Student: The target is a Knr4/Smi1-like domain-containing protein from Cyanobacteriota, possibly just one domain of it, and the binder is a 70-residue minibinder.

Target sequence: MKQLFQPRNPLVRTFAQSLKRYCPDAQNLLNSGAIETEIDLFKNRYQQSLPETFYDFYRWYNGSAYESSENKWLLPFEHGRSILSLASIVKEKKNWDTQSQVYFQEWQPGEYWNKAWIPFMKVDDLWLRVVDTKGCFDGVPGQIISFECKNEPLRSIECDSFDKWLETVIAKIELECLFKEFHEIGLEEEKAIFAIDKRINPNRHSVELEPRIT

Starting design: MRDGNMTELSARRFIEDMAEGKVTEEQLREGHRRTKAKLKRLGNRSELFKLTLRLIEEEMRKRGIEVPSD

The predicted pose of the binder on its target:
């Protein structure tokens, strides 16, 4: 067997090492990486609007094995949220792109959902995290946006890039895994986790959607 | 701003303020109301807002503030 298999990207390599060290059980909650033909098909679908770190992540981990809150084996970081496989990303995006043609018309075009958004994390039908390849809300292309899906008029601009999101997760893994299960986290633990966000992502903020003006 | 409009970011900010002793009794009651309303709109299925509500209620009890029932 060839021993050439380690993540190509330094951030992905550090993420994998952190999981192995601090959250060894979490490794079993992530799928093996997507094969190169899957990566190439995905790139062709979205015309290379995503950073190479995104693809290097999926070459090593093709999302969470369990993508629903129905499953008890949620990731012990990121409040147990799931990372979508490439196939699930395509499915989720098709659903949102299609629905946005009919629904969400009370908001300015492209604000509730934007076809430039690539969803990569979710919790059921409740919450989504996307790569915003356009840089909506006067932001930067590649920024990370999250939001609650039940007709919520707020968008969280979390990170300036996928790389910053991954850097944030790496920094949190040790703390979140050492704090046991997230439902036992207290005030001081959550403050410590939030301090990581503040350090790495100082530009994070919320945006309220604009109603459509007639 | 609409009632119950909260983001993950605003919830984390509120938790930080509670941890730093910067939250008054009035703010705890308002935070409790807003978080409960947010959870209800999400069908009580958000792990983050369940955590946020639990931490608010624990702080209220610690201060001897009556936690509103449903």
């Amino acid at each position: 067997m060839k021993q050439l298999f380690q993540p190509r990207n330094p951030l992905v390599r550090t993420f994998a090492q952190s999981l192995k060290r601090y959250c060894p059980d979490a490794q079993n909650l992530l799928n093996s990486g997507a094969i190169e033909t899957e990566i190439d098909l995905f790139k062709n679908r979205y015309q290379q609007s995503l950073p190479e770190t995104f693809y290097d992540f999926y070459r090593w981990y093709n999302g969470s094995a369990y993508e629903s809150s129905e499953n008890k084996w949620l990731l012990p970081f990121e409040h147990g949220r799931s990372i979508l496989s490439l196939a699930s990303i395509v499915k989720e995006k098709k659903n949102w792109d299609t629905q946005s043609q009919v629904y969400f018309q009370e908001w300015q075009p492209g604000e509730y959902w934007n076809k430039a958004w690539i969803p990569f994390m979710k919790v059921d039908d409740l919450w989504l995290r996307v790569v915003d390849t356009k840089g909506c809300f006067d932001g930067v292309p590649g920024q990370i946006i999250s939001f609650e899906c039940k007709n919520e008029p707020l968008r969280s601009i979390e990170c300036d890039s996928f790389d910053k999101w991954l850097e944030t997760v790496i920094a949190k893994i040790e703390l979140e895994c050492l704090f046991k299960e997230f439902h036992e986290i207290g005030l001081e633990e959550e403050k410590a986790i939030f301090a990581i966000d503040k350090r790495i992502n100082p530009n994070r903020h919320s945006v309220e959607l604009e109603p459509r003006i007639t | 701003m609409r009632d119950g409009n909260m983001t993950e970011l605003s919830a984390r900010r509120f938790i930080e303020d509670m941890a730093e002793g910067k939250v008054t009794e009035e703010q705890l009651r308002e935070g409790h109301r807003r978080t409960k309303a947010k959870l209800k709109r999400l069908g009580n299925r958000s792990e983050l807002f369940k955590l946020t509500l639990r931490l608010i209620e624990e702080e209220m009890r610690k201060r001897g503030i009556e936690v509103p029932s449903d």

How does the binder sit?

Tutor: Every structure and every effect on binding here is computed, not measured. The binder's first helix lies against the target helix bearing L187, E190, K191, F194 and K198, while the loop before it rests on target P153 and L154. From the second helix, binder K38 and R41 pair with an acidic patch at target E148 and E152. The third helix meets target H79 and the stretch from F182 to L187.

Student: The first step combines R13E, E47P and L48M. What happens?

Tutor: Predicted affinity rises, and this becomes the working design. In the first helix, R13 only grazes target F194, whereas E13 packs against it. In the third, position 47 moves from target F182 to V123, and M48 lightly brushes H79, R81, F182 and E190 where leucine rested on H79. Glutamate may suit the basic target residues near position 13, but no substitution can be credited individually.

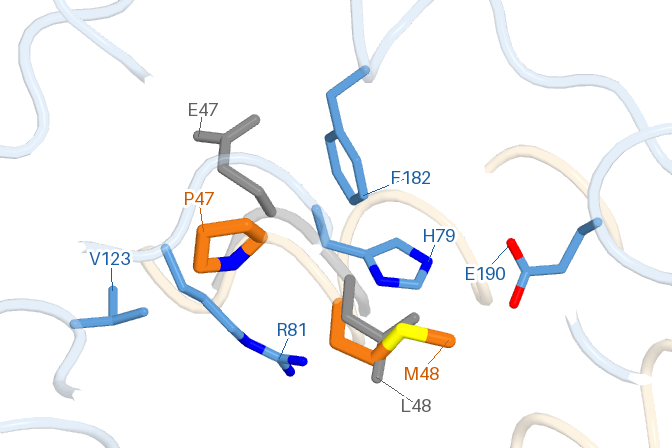
E47P and L48M near target H79, R81, V123, F182 and E190, with old side chains gray, new ones orange and target residues blue. Only one of the repeated predictions is pictured each time, with dashes for its possible hydrogen bonds; some don't hold up in repeat predictions, and the text doesn't count them.

Student: What about M18E, R41K and L42N together?

Tutor: Computed binding goes down sharply, and the model cannot place the binder reliably. In the working design, M18 rests on target L187, R41 pairs with E152, and L42 lies against E148 and K150. Making the methionine and leucine polar plausibly weakens that packing, though the cause could be any of the three.

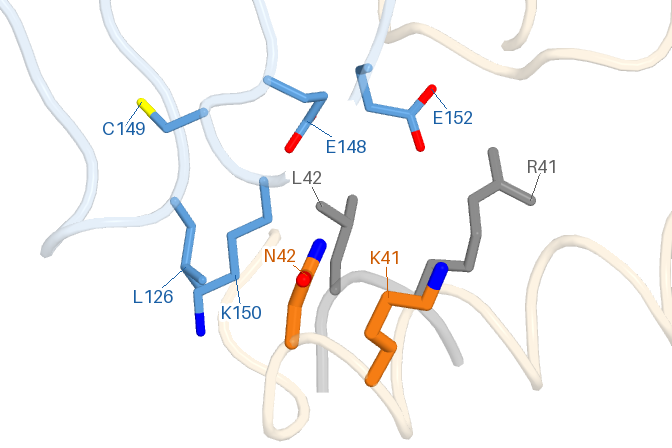
L42N and R41K beside target L126, E148, C149, K150 and E152.

Student: And E16F, in the first helix?

Tutor: Predicted affinity rises, so F16 joins the working design. Glutamate lies against target F194 and K198, forming a salt bridge with the lysine. Phenylalanine covers both and extends to K191 and A195, probably because an aromatic ring suits a patch made of another ring, an alanine and the hydrocarbon stems of lysines. Binder E13 takes over the bridge to K198. Binder T7 also gains a hydrogen bond to target S156, and binder E8 a backbone hydrogen bond to target E148.

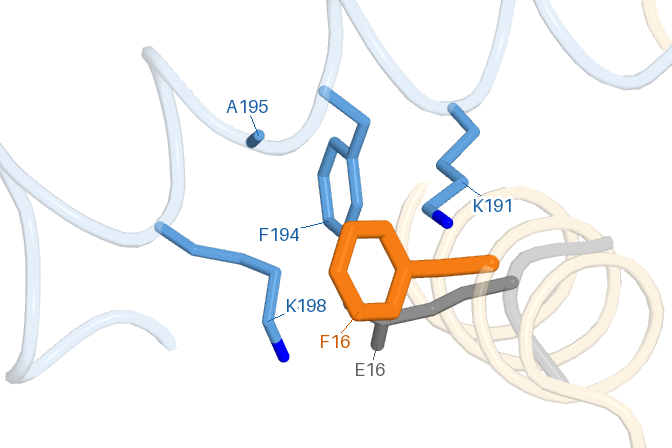
E16F with target K191, F194, A195 and K198.

Student: How do N5Q, S10E and E30R fare?

Tutor: Computed binding stays about level, and they are not kept. In the opening loop, Q5 rests on target P153 where asparagine rested on L154. Binder E10 just reaches target S206, while position 30 has no lasting contact either way. The hydrogen bonds just gained by T7 and E8 disappear without evident cost.

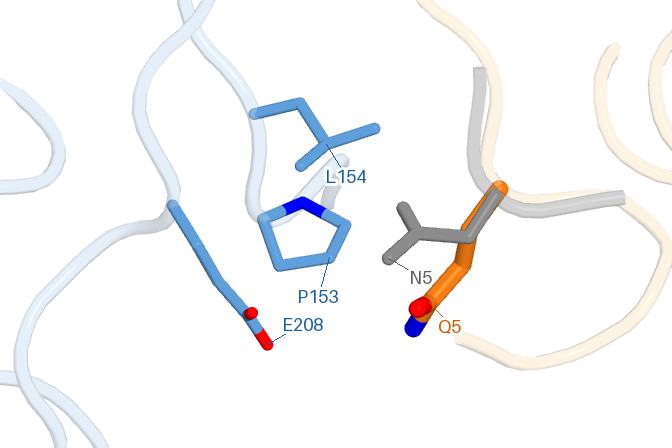
N5Q near target P153, L154 and E208.

Student: What does E20N do?

Tutor: Predicted affinity holds steady, so E20 stays. Both side chains lie against target K191, and asparagine offers a hydrogen bond in place of the salt bridge. A neutral polar partner seems enough for that lysine.

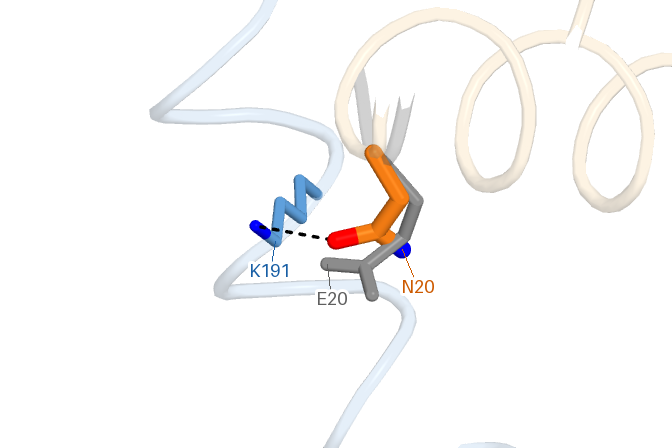
E20N beside target K191.

Student: And S10E by itself?

Tutor: There is little change in computed binding, and the working design keeps its serine. S10 has no consistent partner, whereas the longer glutamate packs against target S206. Binder R2 gains contact with target L154, but binder L9 loses F194 and those same T7 and E8 hydrogen bonds go, so gains and losses may cancel.

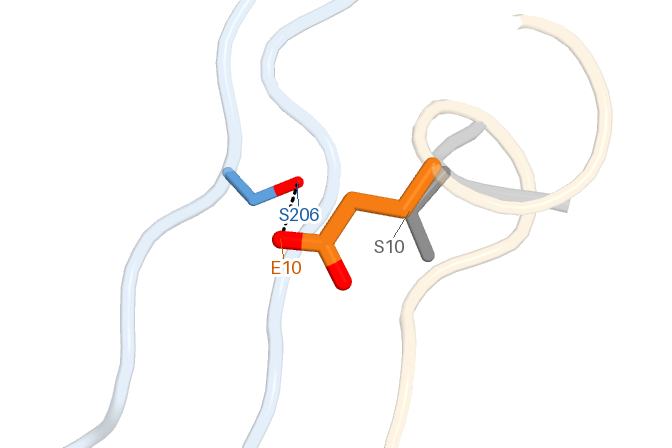
S10E beside target S206.

Student: What of M6V, in the opening loop?

Tutor: Predicted affinity is about the same, and M6 remains. Methionine and valine both merely skim target E148 and L154, so the interface apparently asks little of this side chain.

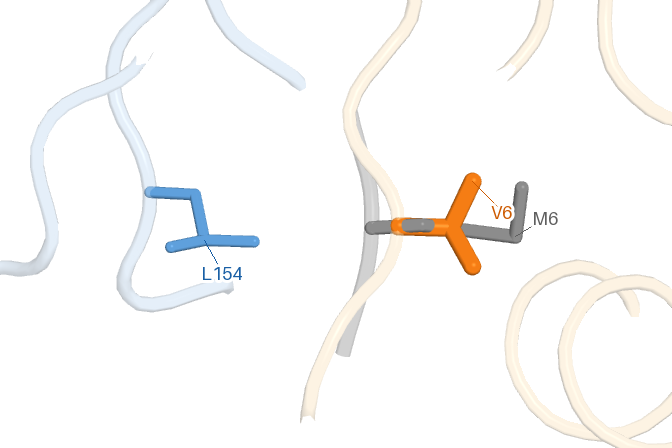
M6V near target L154.

Student: Suppose T7I, P47E and L51V come together.

Tutor: Computed binding goes far down, and they are discarded. T7 packs against target L154 and hydrogen-bonds to S156 and S206. Isoleucine has no hydroxyl for such bonds and only brushes E208. Binder P47, which rests on target W73 in the working design, becomes a glutamate with no steady partner, while V51, like the leucine, makes only slight contact. The binder shifts, and its E8 loses target R81 and W127. The substitutions' separate shares are unknown.

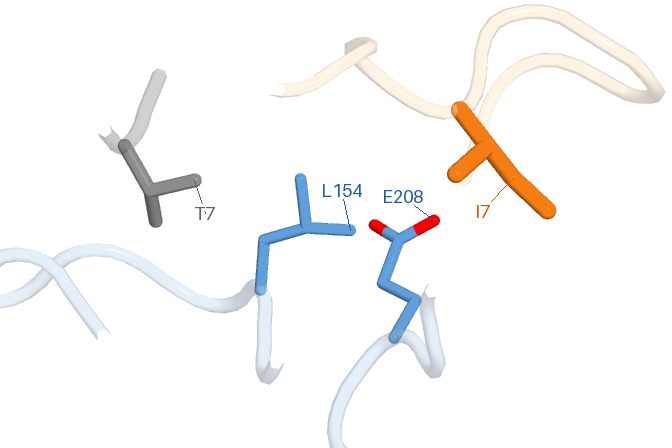
T7I with target L154 and E208, the old binder laid onto the new pose.

Student: How about R12V, E20D and L55W?

Tutor: Predicted affinity falls steeply, so the working design stands. Binder R12 forms salt bridges with target E190 and D197 and lies against F194, and valine keeps only the F194 contact. D20 still pairs with target K191, and W55 rests on G186 and L187 as leucine does. The lost arginine bridges are the likeliest cause, although tryptophan's bulk could contribute.

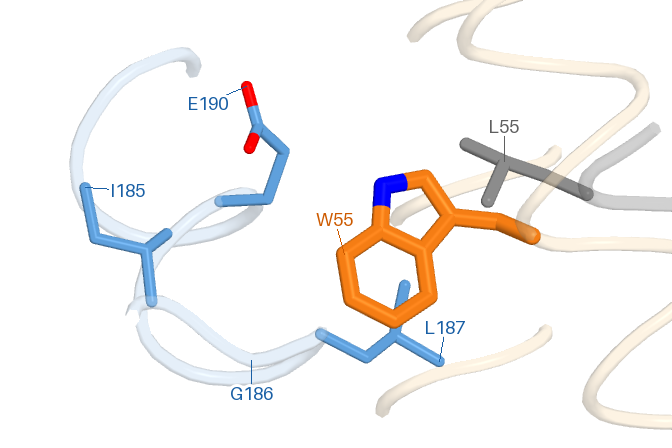
L55W against target I185, G186, L187 and E190.

Student: What follows from E8R, near the start of the first helix?

Tutor: Computed binding goes down, and E8 is retained. The glutamate forms a salt bridge with target R81, and both hydrogen-bonds to and packs against W127. Arginine gives these up and merely grazes L154, S206 and E208, while binder N5 and T7 lose their packing on L154. Despite nearby target E148, this spot seems to prefer an acid, presumably because R81 repels a positive charge.

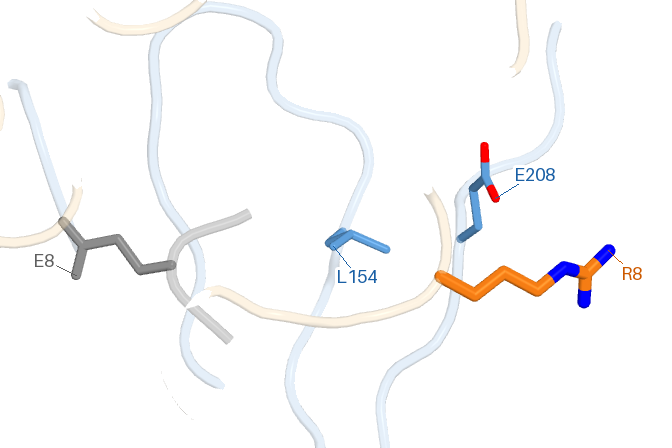
E8R with target L154 and E208, the old binder laid onto the new pose.

Student: And I15K, further along that helix?

Tutor: Predicted affinity falls a long way, and the lysine is not kept. Isoleucine packs against target E190, whereas lysine forms a salt bridge with it and rests on L187. That looks favorable, so the contacts alone do not explain the result. Perhaps partly burying a charge next to binder R12, which already pairs with E190, costs more than the bridge returns.

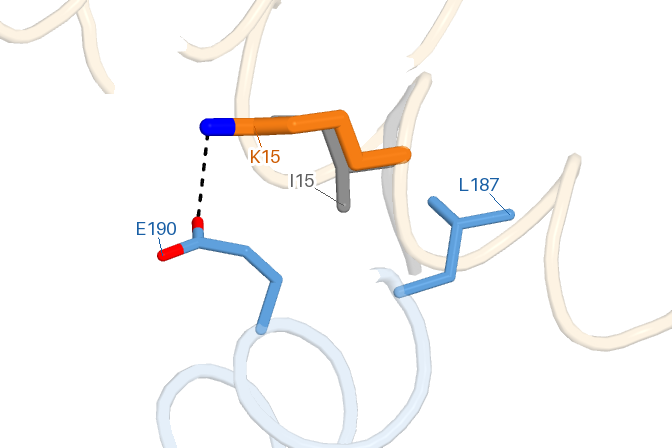
I15K beside target L187 and E190.

Student: What does A11S do?

Tutor: Computed binding hardly moves, and A11 stays. Although it sits in the first helix, neither alanine nor serine holds a contact with the target, so the added hydroxyl finds no partner there.

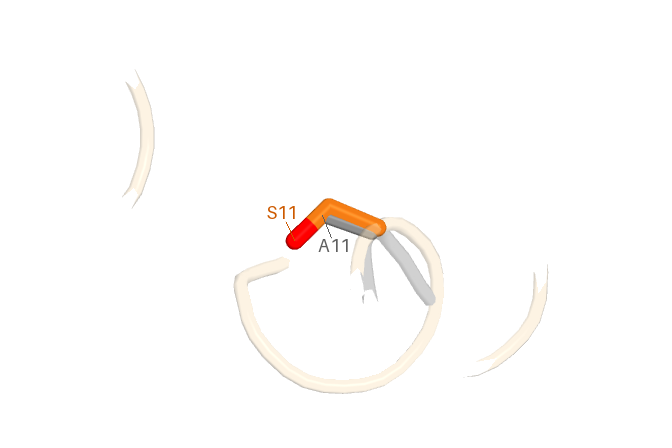
A11S, with no target residue close enough to draw.

Student: And E30R alone?

Tutor: Predicted affinity is essentially unchanged, so E30 remains. This second-helix position has no regular target contact with either charge, which probably explains why the reversal is tolerated.

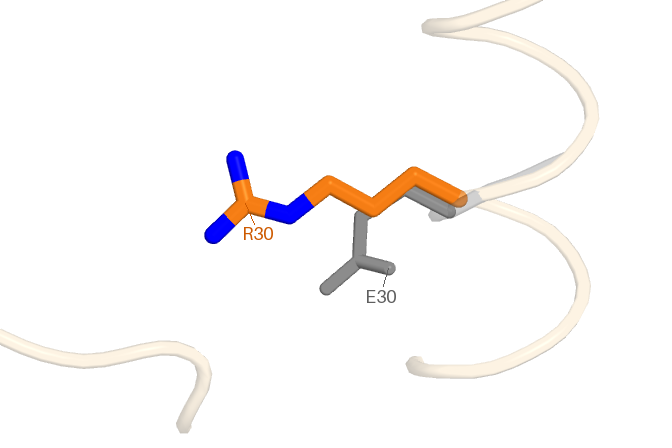
E30R, with no target residue near enough to be shown.

Student: What happens with R12Y?

Tutor: Computed binding goes down heavily, and arginine stays. Tyrosine keeps the packing on target F194, adds packing on H79, and hydrogen-bonds to H79 and R81. However, it cannot form the salt bridges to E190 and D197. Since this substitution comes alone, it suggests that pairing with those acids is worth more than the new contacts, even with positive target K172 close by.

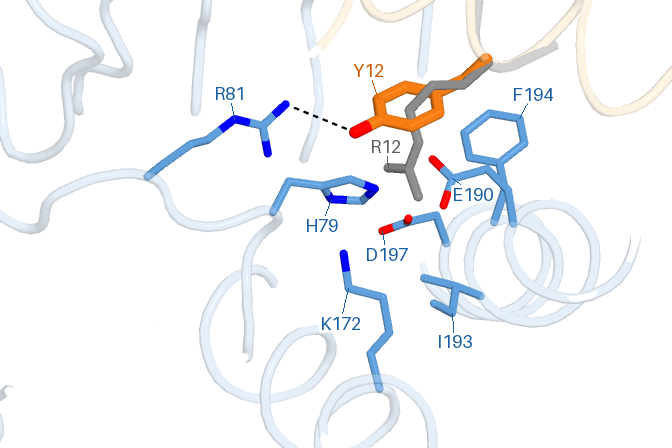
R12Y among target H79, R81, K172, E190, I193, F194 and D197.

Student: How do E8K, E13L and E20F fare together?

Tutor: Predicted affinity falls drastically, with no dependable binding pose, and all are dropped. They remove the binder's salt bridges from E8 to target R81, from E13 to K198 and R204, and from E20 to K191. The earlier E8R result makes K8 a suspect, and E20N suggests the K191 bridge is dispensable, but the causes cannot be separated.

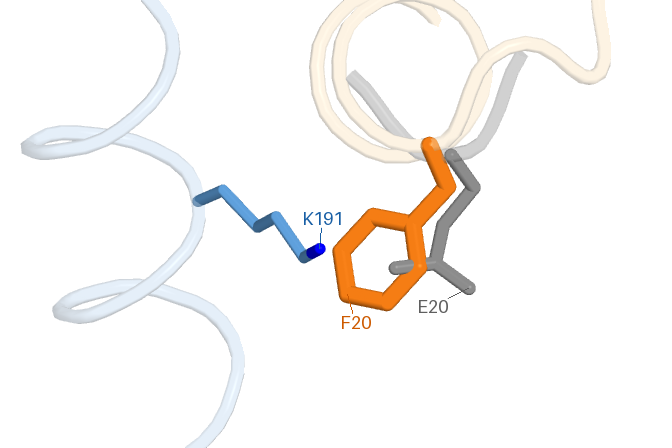
E20F near target K191, the variant laid onto the earlier design's pose.

Student: What about I15T?

Tutor: Computed binding is much the same, and I15 is kept. Threonine only brushes target L187 and E190, where isoleucine packs against E190, and binder L55 picks up contact with that glutamate. Snug packing at position 15 therefore seems optional, and the trouble with lysine more likely lies in its charge or length.

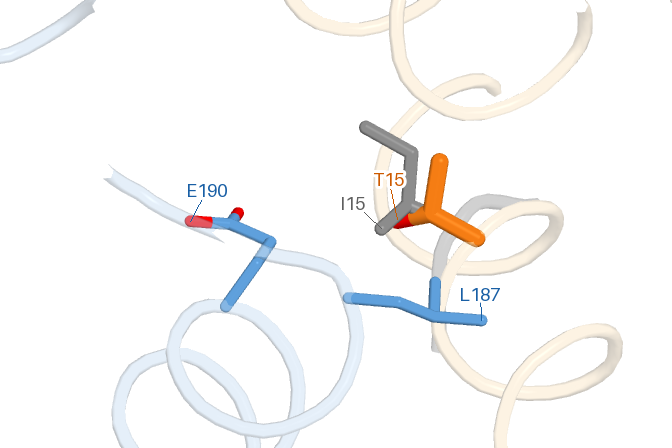
I15T beside target L187 and E190.

Student: And T7H, R12L and R45H?

Tutor: Predicted affinity falls severely, no convincing placement emerges, and the working design is unchanged. The substitutions remove T7's hydroxyl beside target S156 and S206, R12's charge beside E190 and D197, and the loop arginine R45, which pairs with D125 and rests on L126. Losing R12 fits the valine and tyrosine results, though either histidine may add to the damage.

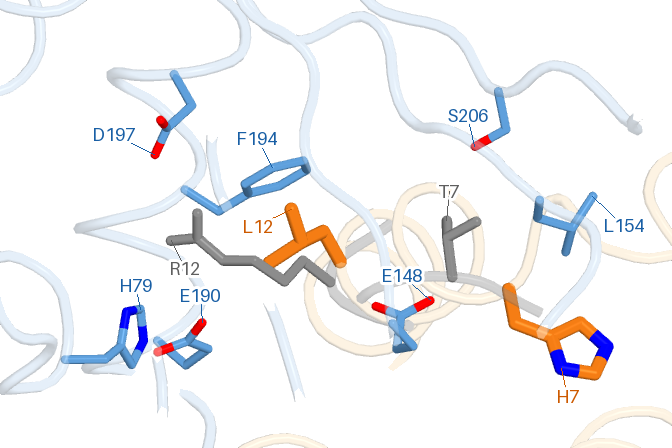
R12L and T7H with target H79, E148, L154, E190, F194, D197 and S206, the variant laid onto the earlier design's pose.

Student: Which design comes out best overall?

Tutor: The one carrying R13E, E16F, E47P and L48M. Its computed binding is far above the starting design's, and its interface is predicted with confidence.

Final design: MRDGNMTELSAREFIFDMAEGKVTEEQLREGHRRTKAKLKRLGNRSPMFKLTLRLIEEEMRKRGIEVPSD

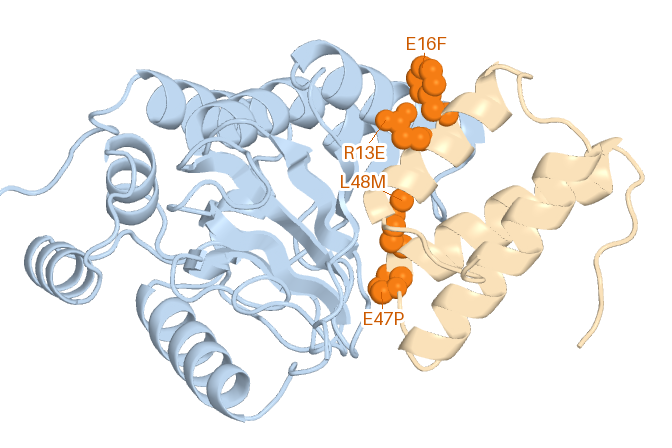
The whole final complex, with the target pale blue, the binder pale orange and side chains that differ from the start as orange spheres.

Student: So what does this target want from a binder?

Tutor: The predictions favor a first helix that matches the target's charges and covers the surface around F194. The clearest preferences are for arginine at binder position 12, pairing with target E190 and D197; glutamate at 8, meeting R81 and W127; and phenylalanine at 16, spread over K191, F194, A195 and K198. Binder position 15 accepts an uncharged isoleucine or threonine, and 20 accepts glutamate or asparagine.

Other features appear in the favored design but are only changed in groups. Binder E13 pairs with target K198 and R204, T7 hydrogen-bonds to S156 and S206, and R41 and R45 meet E152 and D125. Nonpolar binder M18 and L55 cover target L187, L42 rests on E148 and K150, and P47 and M48 lie against W73 and H79. Binder positions 5, 6, 10, 11 and 30 tolerate the substitutions tried.

The predictions argue against a positive charge at binder position 8, lysine at 15, and trading away the arginine at 12, even for a side chain that makes new contacts of its own.